Residue replacements in a nanobody designed against an Ensifer SIS domain-containing protein

The target is an SIS domain-containing protein from an unclassified Ensifer.

Target sequence, possibly one domain of the protein: MREARHDLDLETLRRVVELLARARRIDVYGYGGSGFLAGETQHRLASLGVASVAYSDPTLQMVSAPRLTAEDVFFVLSFSGRTSYLISNMEIAKKAGARIVSISPGGSVVASLADENINLNAYRASTHPLIVPTGRAPMYVMLDVLFALLARKCEEGA

Starting nanobody, numbered sequentially rather than by an antibody scheme: QVQLQESGGGLVAAGGSLRLSCAASGNTSNILSMGWYRQAPGKERELVASIDFFDFNRYADSVKGRFTISRDNAKNTVYLAMASLKPEDTAVYYCAAELLTISRVLTFRFGEYDYWGQGTQVTVSS

A model of the two together, with the target as the first chain:
């Protein structure tokens, strides 16, 4: 069976990079294991000069999401694409008019609520010696790809 | 898996103009950037101009103000408009394409071109 999505979906990545680079503020949302990744992601955004806050606490997510605007991005990280607290906060952010970017499995509820979803299922197991095909490895790979492109975009805009 | 075909080279008098074209075919969906390099006899190949998928352009100092790179995404084609040509511009001009791959990201090898055309000769007579 052919890899249906090739190595990477560059057009989706380009659109995500454009959204993130133009955002007034990027709030990063994760829960459980992806809460830790949200913090790391916020740190990387800050290193590029992008205003951002990470939220891994569901209560704080519920406070922050309704305050987002159309100039802001709700950036959600979900390994399962089914985390109920994240989905509830995505619906709140959508009602507030925020743009929603996710990294989650294609076809998931999280993916369906996002304006743009970076598909975790697009990455396939690799024979590359530094990549082990696990349930969590695709998220780290996609974040690295995203930040390589975002850094390039921010450098050109500086 | 990407093929690059240059055209538009030739002989031109100093002060003249040429327009090079580079058509990309094959699996072009992940092209991150395209560029023009040139190599004069006895010299190393050097970057002349590049354009990425965000439409940012880069130029060698020796060609700034005289050369313009542009892209037509509908045709998968990159152009190099060369004006005010000098004898020093005489070289074989190569088109090159950089693909976005997971390996490139993980090894931080951006700015390295994966595919090259056959080259087109530009000769500027004095």
């Amino acid at each position: 069976m052919r890899e249906a999505r090739h190595d990477l979906d560059l057009e989706t990545l380009r659109r995500v990079v454009e959204l993130l680079a133009r955002a007034r503020r990027i709030d990063v949302y994760g829960y459980g294991g992806s809460g830790f990744l949200a913090g790391e992601t916020q740190h990387r955004l800050a290193s590029l000069g992008v205003a951002s806050v990470a939220y891994s606490d569901p209560t704080l997510q519920m406070v922050s999401a309704p305050r987002l605007t159309a100039e802001d991005v709700f950036f959600v990280l979900s390994f399962s694409g089914r985390t109920s607290y994240l989905i509830s906060n995505m619906e709140i952010a959508k009602k507030a008019g925020a743009r929603i970017v996710s990294i989650s499995p294609g076809g998931s509820v999280v993916a369906s609520l996002a304006d743009e979803n970076i598909n975790l299922n697009a990455y396939r197991a690799s024979t590359h010696p530094l990549i082990v095909p696990t349930g969590r490895a695709p998220m780290y790979v996609m974040l690295d790809v995203l930040f390589a492109l975002l850094a390039r975009k921010c450098e050109e805009g500086a | 898996q990407v093929q690059l075909q240059e055209s538009g080279g030739g002989l031109v008098a100093a002060g003249g103009s040429l327009r090079l074209s580079c058509a990309a075919s094959g699996n072009t969906s992940n092209i991150l950037s395209m560029g023009w390099y040139r190599q004069a006899p006895g010299k190393e190949r050097e970057l002349v101009a590049s354009i990425d998928f965000f439409d940012f352009n880069r130029y060698a100092d020796s060609v700034k103000g005289r050369f313009t790179i542009s892209r037509d995404n509908a045709k998968n084609t990159v152009y190099l408009a060369m004006a005010s040509l000098k004898p020093e511009d005489t070289a074989v001009y190569y088109c090159a394409a950089e693909l976005l791959t997971i390996s490139r990201v993980l090894t931080f090898r951006f700015g390295e071109y994966d595919y090259w055309g056959q080259g087109t000769q530009v000769t500027v007579s004095s």

All structures and effects on binding described here are computed predictions, not laboratory measurements.

Once Ser33 is changed to Val and Leu100 to Ser, the predicted interaction with the target is undermined. In the starting design, which serves as the reference, Leu100 of CDR3 lies against target Leu8 and Leu149, while Ser33 of CDR1 only grazes target Arg152. The mutant cannot be placed reliably, possibly because a small, polar serine cannot cover those leucines. The reference is kept.

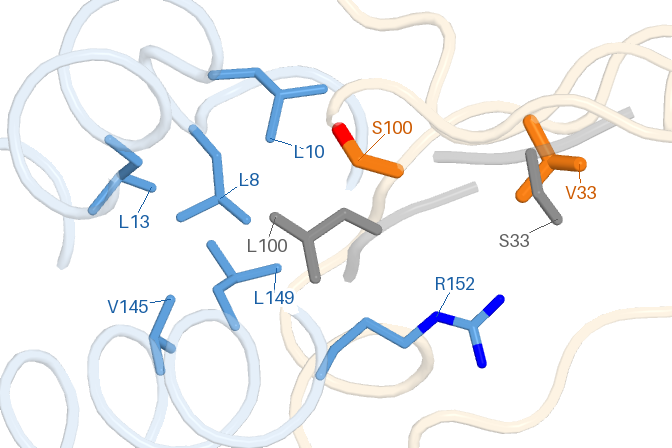
Leu100 to Ser and Ser33 to Val near target Leu8, Leu149 and Arg152, with old side chains gray, new ones orange and target residues blue. Here and below, any dashes link polar atoms that lie close in one sampled model; the text goes by what most predictions agree on, which may be fewer bonds.

If the binder takes on Phe53 to Ile and Val105 to Phe, its predicted engagement is enhanced. In CDR2, Ile53 keeps target Leu10 and Arg14 but releases Leu149, which binder Leu32 now contacts. In CDR3, Phe105 retains target Asp144 and Val145 and extends to Ala148. Fuller coverage of this helix may outweigh losses elsewhere, including the salt bridge from binder Asp52 to target Arg152, although neither replacement can be credited alone. This mutant becomes the reference.

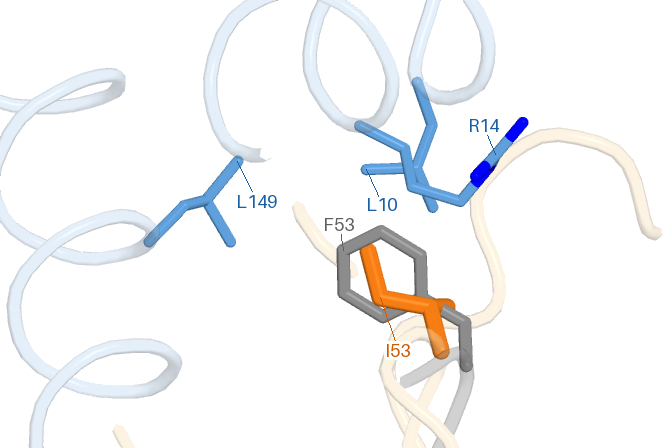
Phe53 to Ile beside target Leu10, Arg14 and Leu149.

The mutant with Leu100 to Lys and Ile102 to Val is expected to bind far less tightly than the reference. Leu100 had rested on target Leu8 and Val145, and Ile102 on target Leu8 and Tyr123. No dependable pose emerges. Bringing a charge onto this nonpolar surface while shortening a nearby side chain plausibly spoils the CDR3 packing, and both replacements are dropped.

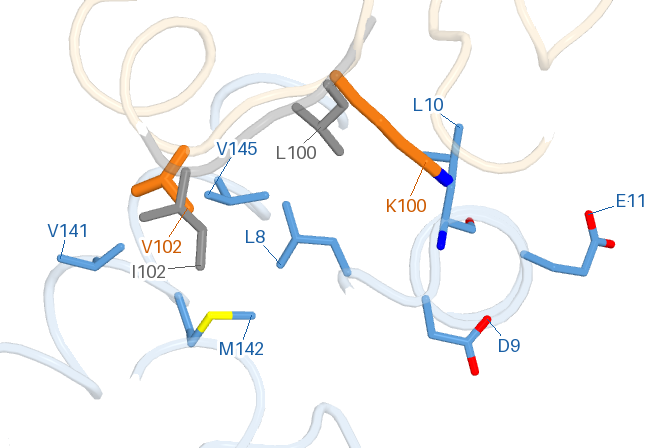
Ile102 to Val and Leu100 to Lys, overlaid on the reference pose, with target Leu8, Val141 and Val145.

Asn30 to Leu with Phe56 to Tyr is a probable impairment of modelled binding. Asn30 in CDR1 hydrogen-bonds to the backbone of target Leu8, which a leucine side chain cannot do, and Leu30 merely brushes target Leu8 and Leu10. Tyr56 lies against target Glu156 as the phenylalanine did. The missing hydrogen bond is the more visible explanation, though the tyrosine may contribute. The reference stands.

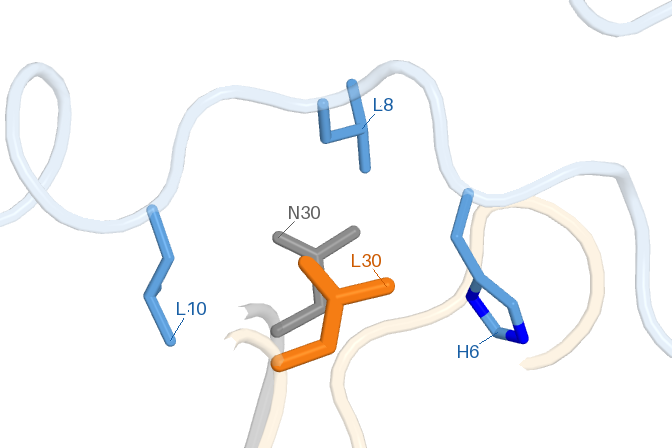
Asn30 to Leu beside target His6, Leu8 and Leu10.

The predicted outcome of combining Phe56 to Asn, Thr101 to Ser, Phe105 to Tyr and Glu112 to Lys is improved engagement. Asn56 stays against target Glu156 and adds a hydrogen bond to the backbone of target Arg152. Tyr105 hydrogen-bonds to target Asp144 and exchanges target Ala148 for Val141. Neither Ser101 nor Lys112 touches the target consistently, while binder Asp52 no longer sits close to the like charge of target Glu156. The new polar contacts may explain the gain, but their shares are unresolved. All four replacements enter the reference.

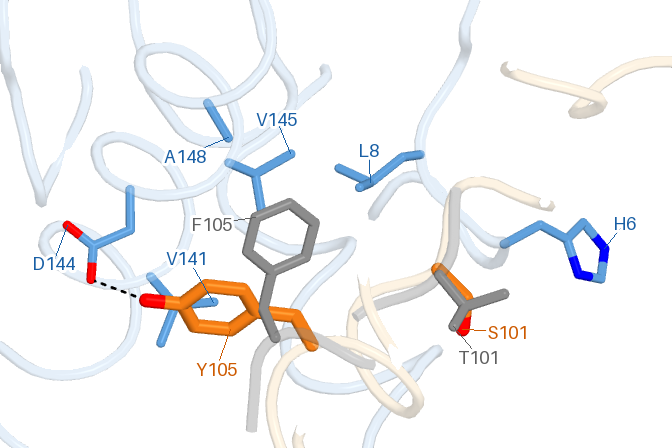
Phe105 to Tyr and Thr101 to Ser with target Leu8, Val141, Asp144 and Val145.

Introducing Asn30 to Leu, Asp52 to Ala, Arg58 to Trp and Ile102 to Tyr gives a steep decline in predicted binding. In the reference, Asn30 bonds to the backbone of target Leu8 and Leu10, and Ile102 nestles among target Leu8, Ala122, Tyr123, Ser126 and Met142. Binder Asp52 and Arg58 make little or no contact. The mutant has no trustworthy pose and is set aside. Lost hydrogen bonds and a ring too bulky for the isoleucine's niche are both possible causes.

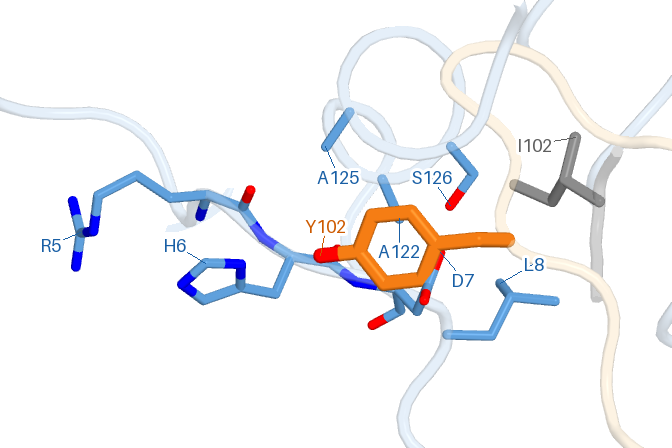
Ile102 to Tyr, overlaid on the reference pose, with target Asp7, Leu8, Ala122 and Ser126.

Once Ser29 to Tyr, Leu32 to Glu, Ile53 to Pro and Phe54 to Gln are made, the modelled interaction is severely undermined. Ser29 is peripheral, but Leu32 had covered target Leu149 and Arg152, Ile53 target Leu10 and Arg14, and Phe54 target Arg14, Val17, Leu149, Arg152 and Lys153. The mutant's placement is uncertain. Polar side chains presumably suit this patch poorly, and proline may also distort CDR2. None of these replacements is kept.

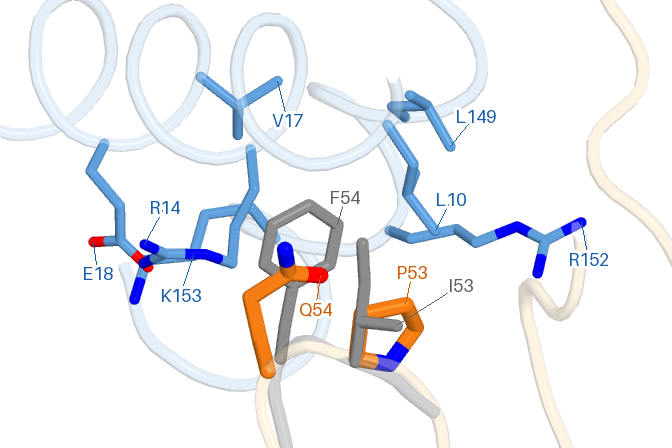
Phe54 to Gln and Ile53 to Pro, overlaid on the reference pose, with target Leu10, Arg14, Val17 and Lys153.

If the binder takes on Asn30 to Glu and Leu32 to Glu, its engagement is predicted to be greatly impaired. A glutamate side chain cannot donate hydrogen bonds to the target backbone as Asn30 can, nor mimic Leu32 against target Leu149. Although target Arg152 offers a nearby positive charge, no convincing pose forms, suggesting that charge pairing does not compensate here. The reference is unchanged.

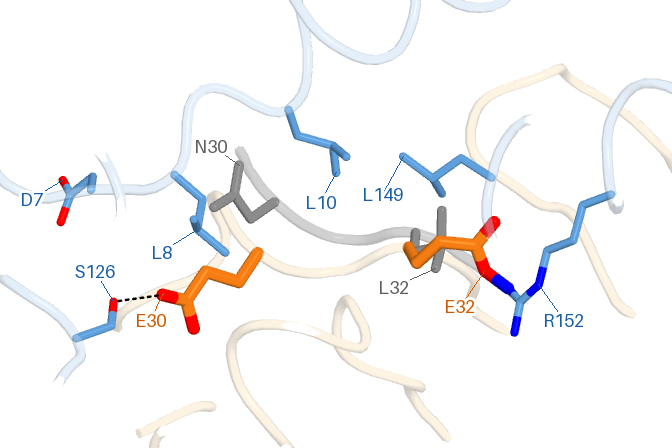
Asn30 to Glu and Leu32 to Glu near target Leu8, Leu10, Leu149 and Arg152.

The mutant with Ser33 to Ala and Phe54 to Gln is expected to bind much less tightly than the reference. It cannot be positioned with confidence and is discarded. Ser33 hardly reaches target Arg152, whereas the Phe54 ring spans the target helices bearing Val17 and Leu149. Losing the ring is the likelier cause, since it can also lie along the hydrocarbon stems of target Arg14 and Lys153.

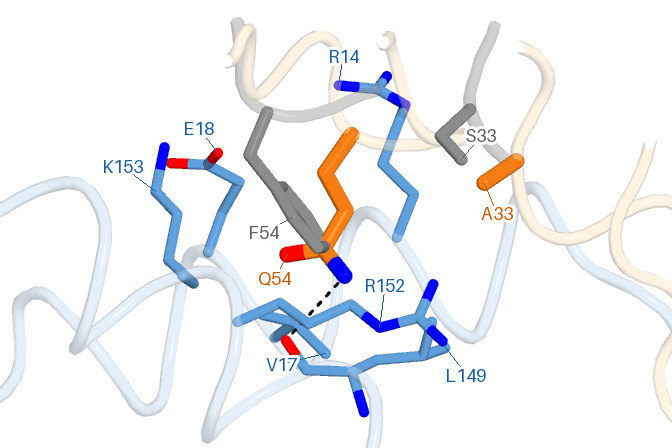
Phe54 to Gln and Ser33 to Ala with target Arg14, Val17, Leu149 and Arg152.

Leu32 to Ile with Glu98 to Leu is a probable large impairment of computed binding. Ile32 keeps target Leu149 but trades Arg152 for Leu10, and the neutral Leu98 in CDR3 cannot reproduce the glutamate's salt bridge to target Arg152. The hydrogen bonds from binder Asn30 also vanish. Both replacements thus withdraw from the same arginine, which may account for the loss, and neither is retained.

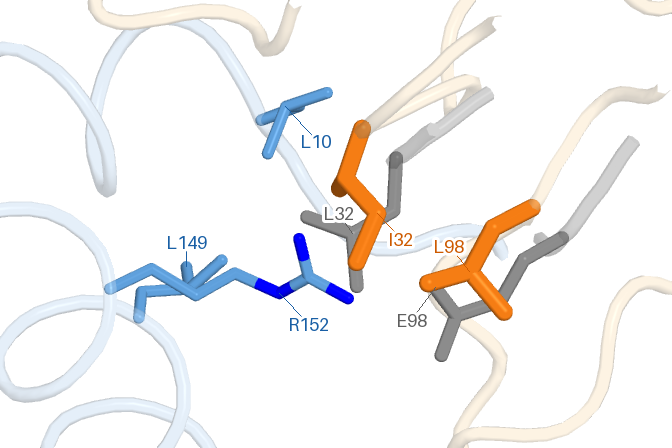
Leu32 to Ile and Glu98 to Leu beside target Leu10, Leu149 and Arg152.

The predicted outcome of Asp52 to Asn and Ile102 to Leu is essentially no change in engagement. Binder position 52 remains marginal to the interface. Leu102 keeps target Leu8, Tyr123 and Ser126, gives up Ala122 and Met142, and bonds through its backbone to target Asp7. The niche apparently accepts another aliphatic residue of equal size, and the charge of Asp52 seems dispensable. The reference is kept.

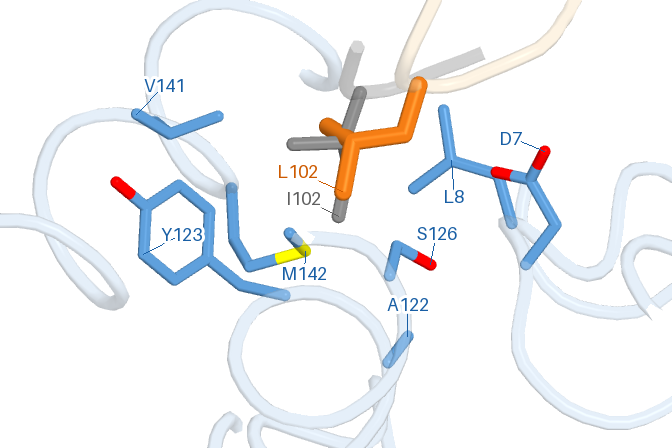
Ile102 to Leu among target Asp7, Leu8, Tyr123 and Ser126.

Introducing Asn56 to Tyr and Lys112 to Glu gives a decline in predicted binding. Tyr56 still meets target Glu156 but lacks the hydrogen bond to the backbone of target Arg152, and binder Phe54, Tyr105 and Phe110 each lose some packing. This points to Asn56 as useful, although position 112, without stable contact in either form, could act through longer-range electrostatics. Both replacements are rejected.

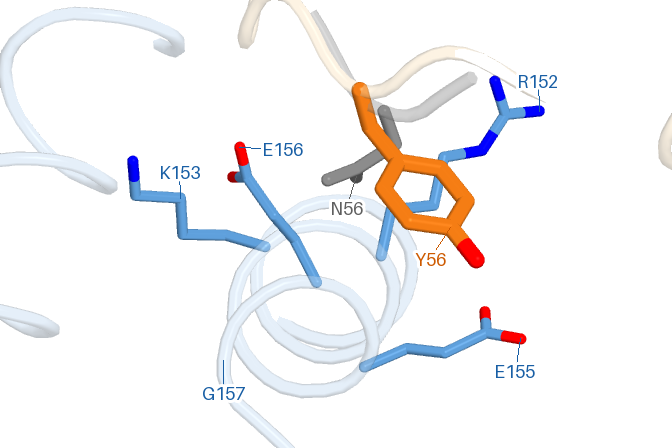
Asn56 to Tyr beside target Arg152, Lys153 and Glu156.

Once Ser29 to Ala and Leu100 to Ile are made, the modelled interaction is preserved at about the reference level. Ala29 skims target Leu10 as serine did, and Ile100 still covers target Leu8 and Leu10. The pose shifts, bringing binder Leu106 onto target Ala137 and binder Phe108 onto target Asp144 and Val145, while Asn30 of the binder loses its hydrogen bonds. Gains and losses seem to cancel, and the reference stays.

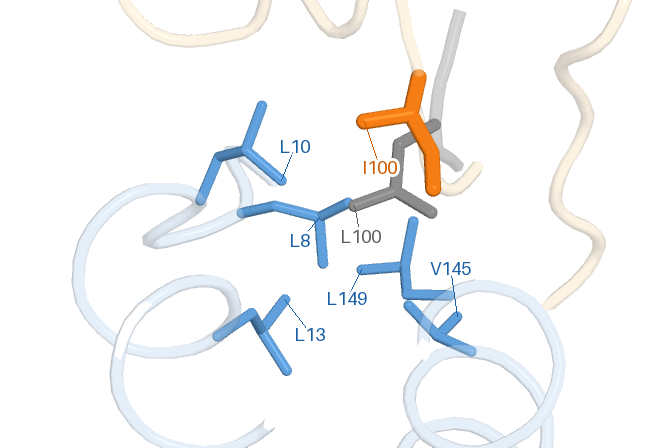
Leu100 to Ile with target Leu8, Leu10, Val145 and Leu149.

If the binder takes on Leu32 to Trp and Phe54 to Ala, its predicted engagement is sharply impaired. Both original side chains press against target Leu149 and Arg152, and the mutant finds no reliable pose. Alanine removes the ring bridging the helices, while tryptophan may crowd the leucine's site instead of filling the vacancy. Neither is carried forward.

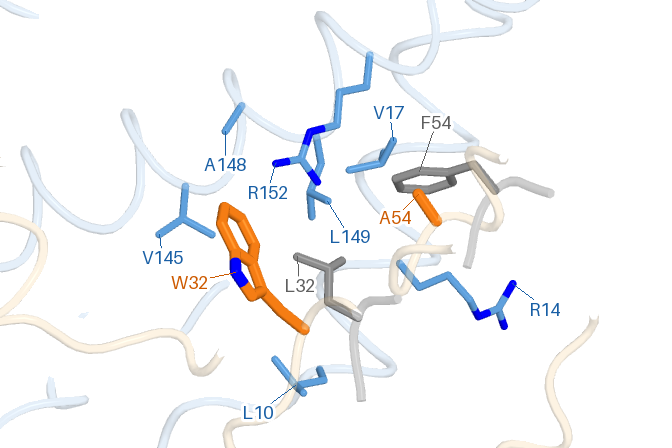
Phe54 to Ala and Leu32 to Trp near target Arg14, Val17, Leu149 and Arg152.

The mutant with Ser101 to Thr and Tyr105 to Phe is expected to bind more tightly than the reference. Thr101 rests against target Asp7, where serine had no lasting contact. Phe105 forgoes the hydrogen bond to target Asp144 but regains Ala148, and binder Leu106 takes over target Val141. The tyrosine hydroxyl therefore appears unnecessary. Because both replacements are reversions, the earlier gain from four replacements probably owes most to Asn56, Lys112 or both. This mutant becomes the reference.

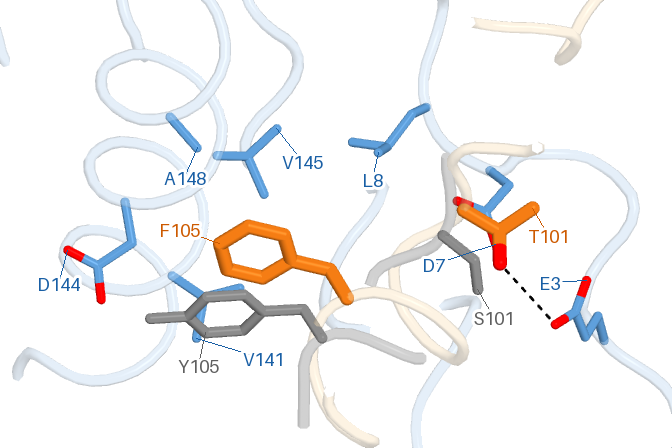
Tyr105 to Phe and Ser101 to Thr with target Asp7, Asp144, Val145 and Ala148.

The best design overall carries Phe53 to Ile, Phe56 to Asn, Val105 to Phe and Glu112 to Lys. It is predicted to bind far better than the starting nanobody, and its interface is modelled with confidence.

Final sequence: QVQLQESGGGLVAAGGSLRLSCAASGNTSNILSMGWYRQAPGKERELVASIDIFDNNRYADSVKGRFTISRDNAKNTVYLAMASLKPEDTAVYYCAAELLTISRFLTFRFGKYDYWGQGTQVTVSS

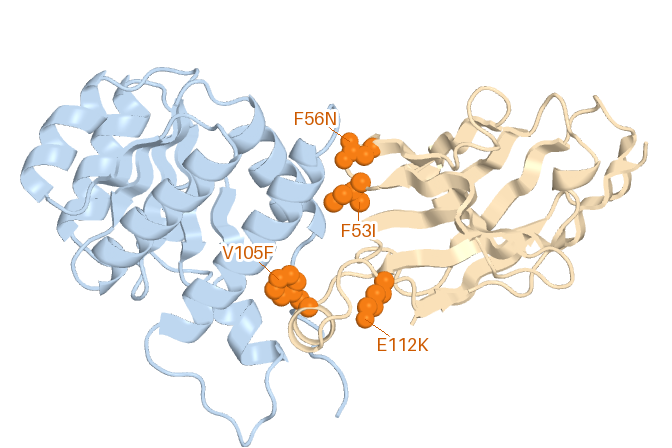
The final complex, with the target pale blue, the binder pale orange and side chains that differ from the start as orange spheres.

For this target, the predictions favor broad nonpolar coverage. Binder Phe54 sets an aromatic ring between target Val17 and Leu149, supported by the aliphatic Leu32 and Ile53. Binder positions 100 and 102 suit leucine or isoleucine around target Leu8, with Thr101 alongside at target Asp7. Binder Phe105, Leu106 and Phe110 cover the target helix from Val141 to Arg152. The favored polar contacts run from binder Asn30 and Asn56 to the backbone of target Leu8 and Arg152, respectively, and from the acidic binder Glu98 to the side chain of target Arg152.

The predictions disfavor polar or charged residues at binder positions 32 and 100, large rings at 32 and 102, tyrosine at 56, loss of the ring at 54, and removal of Asn30 or Glu98. Since every mutant combines replacements, these single-position preferences remain inferences.